User: The target is a DUF2470 domain-containing protein from Gordonia, possibly just one domain of it, and the binder is a nanobody of 114 residues. Both are numbered sequentially along the chains shown, so antibody numbering schemes don't apply.
Target sequence: MPGHEPNSPFADEVVAGVLAHMNGDHADDSLVICKALGDRPDATAAVMTGFDDRVAIFDVTVPEGVVEMRFDWDRPIKDRTDVRMAVVAMFRDAQARLGITPA
Starting nanobody: QVQLVESGGGLVQVGGSLRLSCVVSGSIYSLGIMGWYRQAPGKRREMVADIFGPDDPDYAGSVKGRFTISRDNAKKTSYLQMNNVKPEDTGVYYCRLLSYGDYWGQGTQVTVSS

Predicted complex (target, then binder):
Amino acid sequence: MPGHEPNSPFADEVVAGVLAHMNGDHADDSLVICKALGDRPDATAAVMTGFDDRVAIFDVTVPEGVVEMRFDWDRPIKDRTDVRMAVVAMFRDAQARLGITPA
Amino acid sequence: QVQLVESGGGLVQVGGSLRLSCVVSGSIYSLGIMGWYRQAPGKRREMVADIFGPDDPDYAGSVKGRFTISRDNAKKTSYLQMNNVKPEDTGVYYCRLLSYGDYWGQGTQVTVSS
Repeated sequence: MPGHEPNSPFADEVVAGVLAHMNGDHADDSLVICKALGDRPDATAAVMTGFDDRVAIFDVTVPEGVVEMRFDWDRPIKDRTDVRMAVVAMFRDAQARLGITPA
Repeated sequence: QVQLVESGGGLVQVGGSLRLSCVVSGSIYSLGIMGWYRQAPGKRREMVADIFGPDDPDYAGSVKGRFTISRDNAKKTSYLQMNNVKPEDTGVYYCRLLSYGDYWGQGTQVTVSS
């Protein structure tokens, strides 16, 4: 369907790569994000399912089931370099909210 | 504590190849961007390459097509494969992890000789 892309400036390959990295190697870090930003310390798992120029999207396992959470990026993003920095910034914000500091 | 240890630097002939390694040691390997920077005498430190996920590398224009960055998350290691090296590639190469903190290695010297 030409010209009817979602409101996302990102190629499918960029999105897939970020999701694979977050879900393969950093699922625990996604859980930290969702516990903090979603105010759900009882969450047990998080899977990043997508993002666009405004939000990151997660499916989060909580005692009552799986819920979708959406979190705004700290600033508008427009390209692959921005996504990488925005994800790291979101993680830093989550750690700060939970009182976690680097060792 | 998080520590970054570079290895693999040394003398290499123009047109040759060299592989740098950076191992993250310490209590935590976290979400972050791993990168390589370099500094020649009298110049500012400059980005050479960085990588977020295995399929998401980025390069300075001066090294595209010649250098390849990769990371092995199981080993907490990033690699910089330097091919077809030039005299302007000479400098101290620093590993960086930008995560909750911003961590740098001590640097490893690369000298390109004719």
Where does the nanobody sit, and what holds it there?

Model: It sits on a mostly helical face of the target. One stretch runs from His21 to Asp29, another from Arg80 to Gln95, and the tail near Pro102 adds an edge. The site mixes arginines with greasy residues such as Met85, Val88 and Phe91. No binder discussed here has been made or tested: the structures are models, and the binding effects are predictions.

In the starting model, the binder's Asp50, Asp56 and Asp58 in CDR2 form salt bridges with target arginines. Its Leu31 and Ile33 in CDR1 and Phe52 in CDR2 cover greasier ground, while Tyr100 in CDR3 reaches Arg92, Gln95 and the tail.

User: The first round makes D56Y in CDR2. Is binding to the target worse or better with this replacement?

Model: Worse, by prediction, so the starting nanobody remains the best design so far. Asp56 lies against the target's Arg80 and Arg84 and forms salt bridges with both. With Tyr56, the model gives no reliable placement at the interface. A likely reason is charge: tyrosine is neutral and cannot replace those salt bridges.

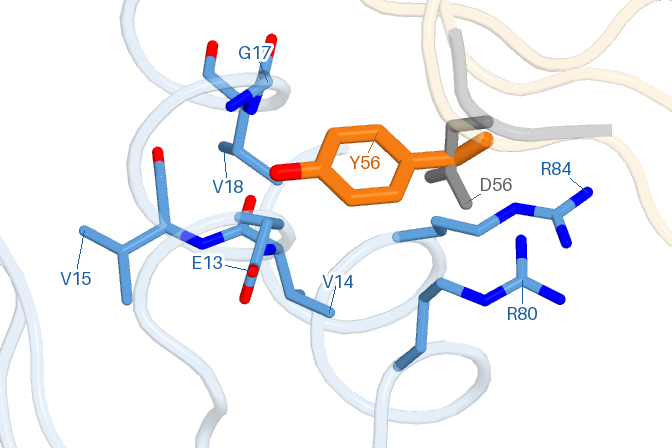
D56Y modelled on the earlier design's pose, with the old side chain gray, the new one orange and target residues including Arg80 and Arg84 blue. In every panel, a dashed line is a polar contact in that particular model; the text follows the consensus of the predictions, so the two can differ.

User: The next round makes G101A in CDR3. Which direction does binding move?

Model: Nowhere; it is predicted to stay about flat, and the best design so far is unchanged. Gly101 only grazes the target's Pro102, and Ala101 only grazes Arg92. Adding one small methyl group probably changes too little here to matter.

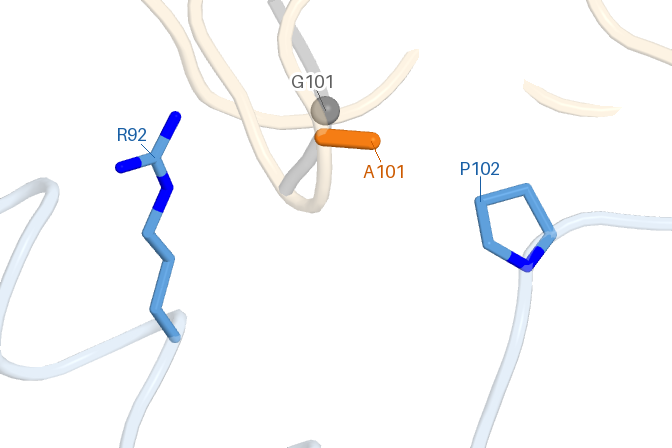
G101A beside the target's Arg92 and Pro102.

User: Back at position 56, now with D56Q. If you can, please tell me: does the binder become less sticky toward the target?

Model: Yes, far less sticky, according to the prediction, and the replacement is dropped. Asp56 again starts with salt bridges to the target's Arg80 and Arg84, and Gln56 has no dependable modelled position. Glutamine is polar but uncharged, so this fits the same inference as tyrosine: the negative charge seems to matter.

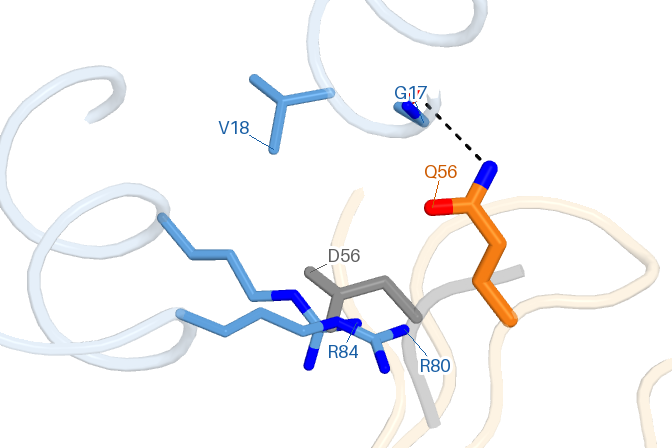
D56Q near the target's Arg80 and Arg84.

User: This round combines I33A/I51D/L98Y, in CDR1, CDR2 and CDR3. Should the variant be considered a downgrade from the best design so far?

Model: Yes, a large downgrade in predicted binding, so the best design so far stands. Ile33 packs against the target's Arg84, Met85 and Val88, Leu98 covers Met85, and Ile51 has only slight contact with Arg84. None of the three new residues is placed reliably. Ala33 offers less greasy surface than isoleucine, which may contribute, but the round cannot separate the three replacements.

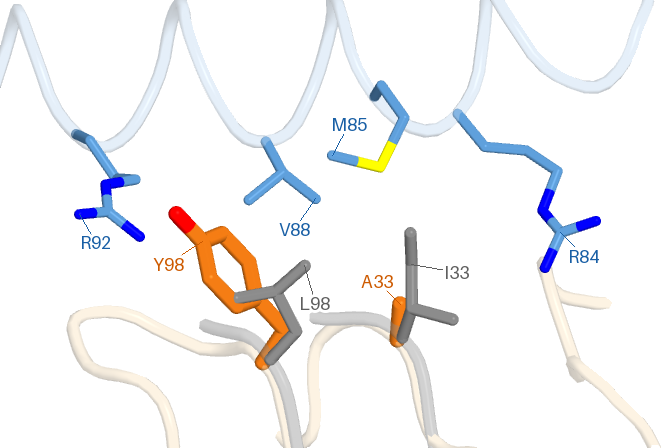
I33A and L98Y modelled on the earlier design's pose, near the target's Arg84, Met85 and Val88.

User: Next comes G53T/P57I/Y100L, two replacements in CDR2 and one in CDR3. Is binding worse or better?

Model: Neither; it is predicted to be about the same, and the best design so far is kept. Thr53 gains packing on the target's Gly17, Val18 and His21, where Gly53 merely brushed His21. Ile57 loses the backbone hydrogen bond that Pro57 makes to Arg80. Leu100 still packs on Arg92, Gln95 and Pro102, adds Phe91, and gains a backbone hydrogen bond to Arg92. These gains and losses may roughly cancel, though the net result cannot be divided among the three.

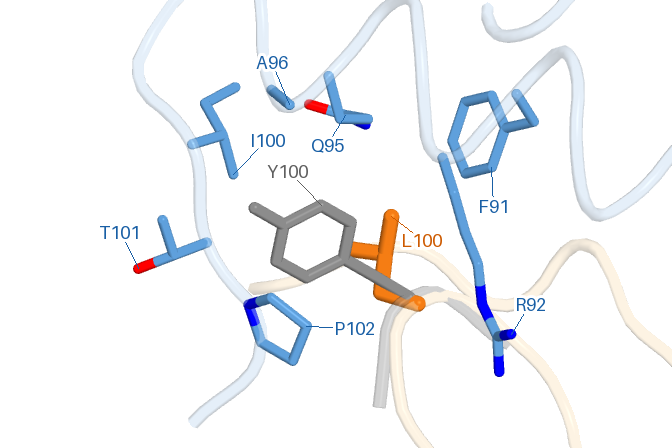
Y100L against the target's Phe91, Arg92, Gln95 and Pro102.

User: Now Y103W, near the end of CDR3. Which direction does binding move?

Model: Upward, and by a large predicted margin. The nanobody with Trp103 becomes the best design so far. Tyr103 has only light contact with the target's Pro102 and Ala103, whereas Trp103 packs properly on Pro102. The binder's Tyr100 also picks up packing on the target's Ile100. Tryptophan's larger aromatic surface plausibly suits the proline, but these modest gains do not fully account for so large a shift.

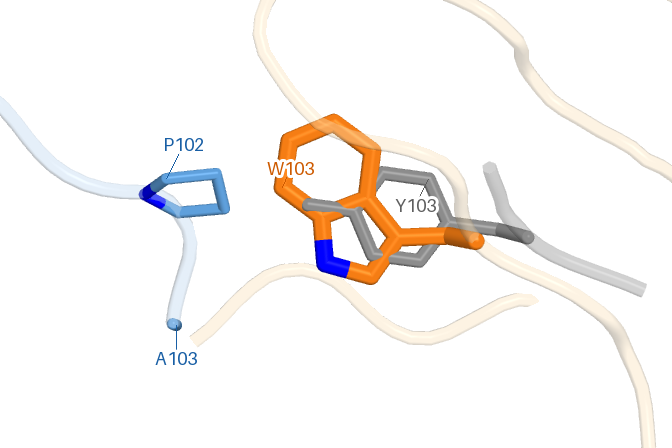
Y103W at the target's Pro102 and Ala103.

User: Starting from the Trp103 design, the next round makes Y29R/F52Y/L98I. Does the binder become less sticky toward the target?

Model: Yes, far less sticky by prediction, so the Trp103 design stays in front. Phe52 packs on the target's His21, Arg84 and Val87, with a backbone hydrogen bond to His21. Leu98 packs on Met85, and Tyr29 lightly touches His26. The model places none of the replacements with confidence. Arg29 brings a positive charge to a site already rich in arginines, which could hurt, but blame cannot be assigned within the trio.

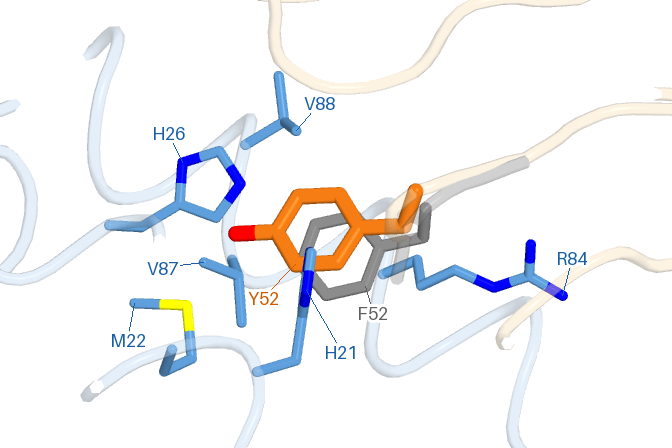
F52Y near the target's His21, Arg84 and Val87.

User: Then Y29S/L31I/Y100S, two in CDR1 and one in CDR3. Is this variant a downgrade from the best design so far?

Model: Yes, a large one in the predictions, and none of it is carried forward. Leu31 packs on the target's Met22, His26, Asp29, Val87 and Phe91, with a backbone hydrogen bond to Asp29. Tyr100 covers a patch from Phe91 to Pro102. The new residues have no trustworthy modelled contacts. Ser100 is small and polar, so it probably cannot cover what tyrosine covers, but its share of the loss is unknown.

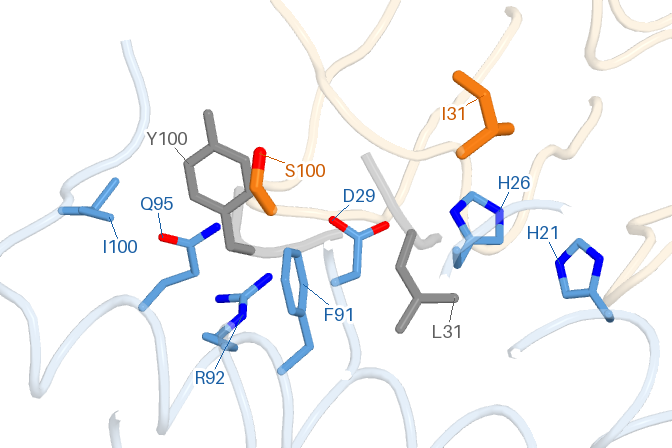
L31I and Y100S modelled on the earlier design's pose, near the target's His26, Asp29, Phe91 and Gln95.

User: The next round makes G32W/G101A/W103Y, which puts a tryptophan in CDR1 and returns position 103 to its starting tyrosine. Is binding worse or better?

Model: Better, and far better by prediction. This variant becomes the best design so far, with Trp32, Ala101 and Tyr103 carried forward. Gly32 barely meets the target's Val88, but Trp32 packs on Met22, His26, Asp29, Val87, Val88 and Phe91. Ala101 gains a backbone hydrogen bond to Arg92, and the binder's Asp102 gains a salt bridge with Arg92.

There are costs: Leu31 gives up most of its contacts, and Tyr103 only grazes Pro102. The broad aromatic surface of Trp32 is a plausible main contributor, but the three replacements arrive together, so this is not isolated.

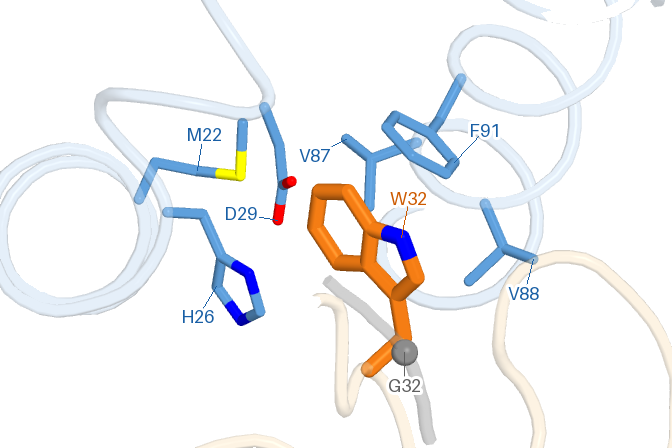
G32W among the target's Met22, His26, Val87, Val88 and Phe91.

User: From this new best design, W32H/I51W/A101L is tried. Which direction does binding move?

Model: Downward, by a large predicted margin, so Trp32, Ile51 and Ala101 stay. Trp32 holds its wide greasy patch, Ala101 has its backbone hydrogen bond to the target's Arg92, and Ile51 just meets Arg84. No replacement has a reliable modelled pose. Histidine is smaller and more polar than tryptophan, so it may cover that patch poorly, but the other two could also be responsible.

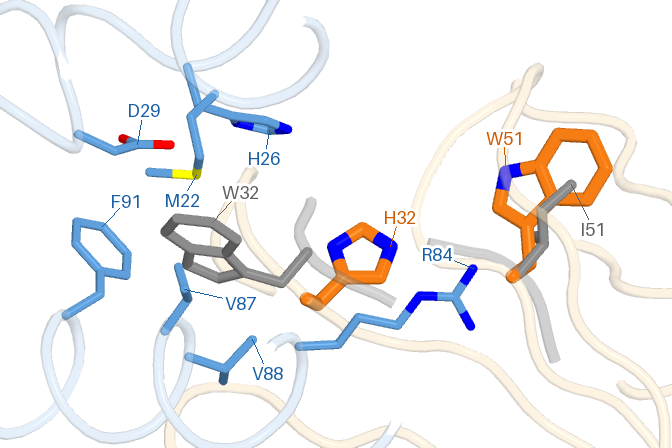
W32H and I51W, with the target's Met22, Arg84, Val88 and Phe91 among the residues shown.

User: Next is F52M alone, in CDR2. Does the binder become less sticky toward the target?

Model: Yes, less sticky in the prediction, so Phe52 is retained. Met52 still packs on the target's His21 and Arg84, as Phe52 does, but the backbone hydrogen bond to His21 disappears. Losing that bond may explain the drop, since the packing partners are unchanged.

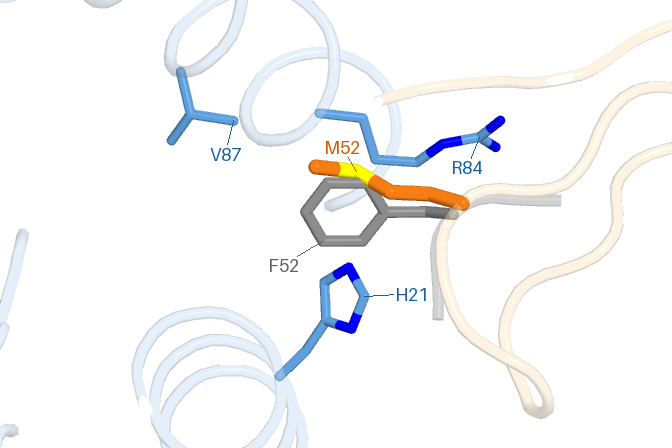
F52M at the target's His21 and Arg84.

User: I33Y follows, in CDR1. Should it be considered a downgrade from the best design so far?

Model: Yes, a large predicted downgrade, and Ile33 stays. Ile33 packs on the target's Arg84 and Val88, while Tyr33 cannot be placed with confidence. Tyrosine is bulkier and carries a polar hydroxyl, so it probably fits poorly where isoleucine sits.

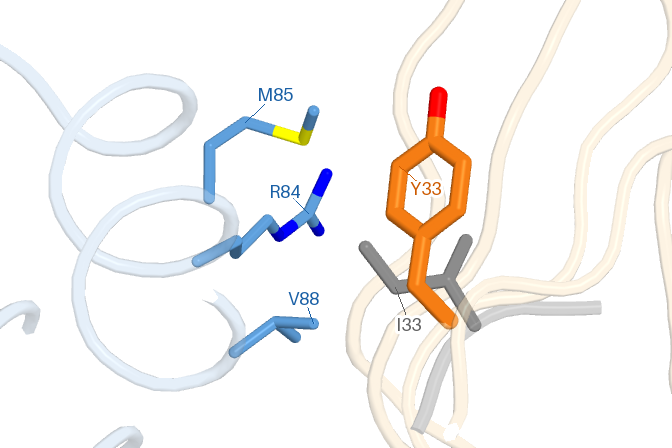
I33Y near the target's Arg84, Met85 and Val88.

User: Now L31D/D56E/S99L, one replacement in each CDR. Is binding worse or better?

Model: Worse, and far worse by prediction; the best design so far is unchanged. Leu31 now only skims the target's His26, Asp56 holds a salt bridge with Arg80, and Ser99 makes a backbone hydrogen bond to Arg92. All three new residues lack a dependable pose. Glu56 even keeps the negative charge, so the contacts do not show which replacement does the damage.

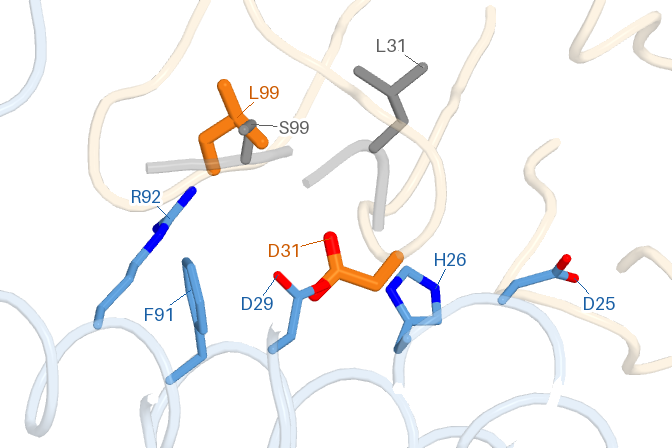
L31D and S99L modelled on the earlier design's pose, near the target's His26, Asp29 and Arg92.

User: The next round is I33T/F52Y/Y100L. Which direction does binding move?

Model: Downward again, with a large predicted loss, so nothing changes in the best design so far. Ile33 packs on the target's Arg84 and Val88, Phe52 on His21 and Arg84, and Tyr100 on Phe91, Gln95 and Pro102. The replacements have no reliable placement. Thr33 is more polar than isoleucine, which may weaken the greasy contact. Leu100 appears earlier in a variant predicted to hold level, but in a different background, so it is not cleared here.

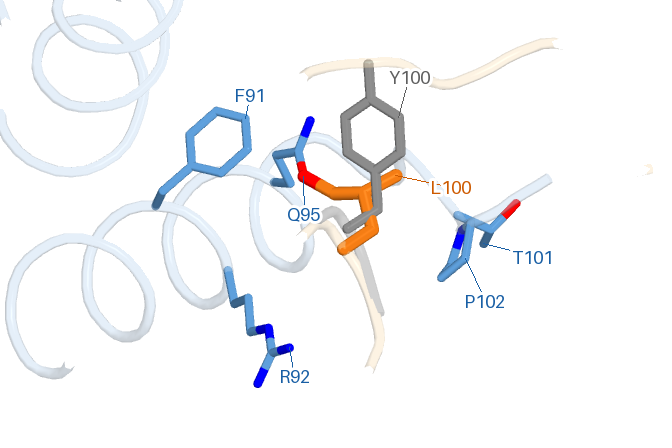
Y100L near the target's Phe91, Arg92, Gln95 and Pro102.

User: I51V is next, in CDR2. Does the binder become less sticky toward the target?

Model: No, about equally sticky by prediction, and Ile51 is kept. Both isoleucine and valine make only marginal contact with the target's Arg84. They are similar greasy side chains, so a small effect is unsurprising.

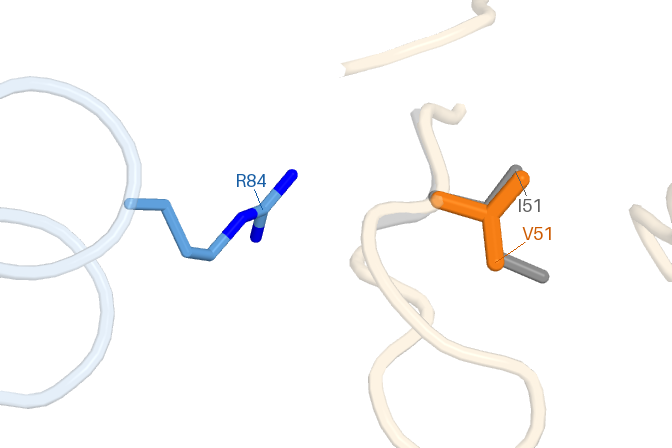
I51V beside the target's Arg84.

User: And F52S, again in CDR2: is it a downgrade from the best design so far?

Model: Yes, a large one in the predictions, so Phe52 remains. Ser52 keeps the backbone hydrogen bond to the target's His21 and still packs on Arg84, but loses the packing on His21. Serine is small and polar, so the loss probably reflects missing greasy surface. The backbone bond alone does not appear to be enough.

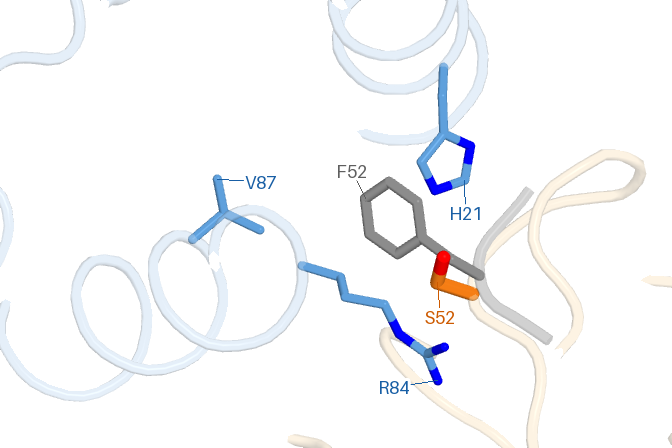
F52S at the target's His21 and Arg84.

User: Which design stands as the overall best?

Model: The one carrying G32W/G101A relative to the start, with Tyr103 back in place. Its predicted binding is far better than the starting nanobody's.
Best design: QVQLVESGGGLVQVGGSLRLSCVVSGSIYSLWIMGWYRQAPGKRREMVADIFGPDDPDYAGSVKGRFTISRDNAKKTSYLQMNNVKPEDTGVYYCRLLSYADYWGQGTQVTVSS

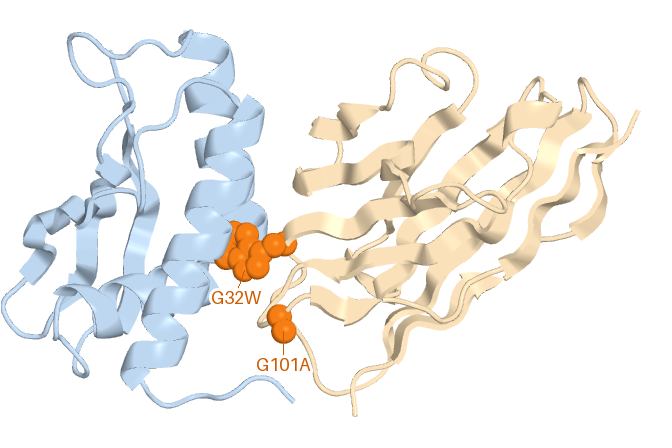
The whole complex, with the target pale blue, the binder pale orange and the changed side chains, Trp32 and Ala101, as orange spheres.

User: So what does this target want from a binder?

Model: The predictions favor negative charge facing the arginines. Asp56 is the tested case: both neutral replacements, tyrosine and glutamine, lose. Glutamate fails only in a mixed variant, so it remains unresolved. Asp50 and Asp58 also form salt bridges with Arg84, but are never varied.

They also favor greasy side chains of the right size in the middle. Position 33 suits isoleucine: tyrosine alone loses heavily, while alanine and threonine appear only in losing combinations. Position 52 suits phenylalanine, with methionine worse and serine far worse; tyrosine there is never tested alone. Position 51 accepts isoleucine or valine.

A broad aromatic at position 32 looks valuable against Met22, Val87, Val88 and Phe91, though its gain comes alongside other changes. In CDR3, Tyr100 covers Phe91, Gln95 and Pro102, and leucine may substitute in some backgrounds. Trp103 helps the starting design, but its pairing with Trp32 is untested.

What to avoid, as far as the predictions go, is neutralizing Asp56, putting a bulky tyrosine at 33, or shrinking Phe52 to a small polar residue.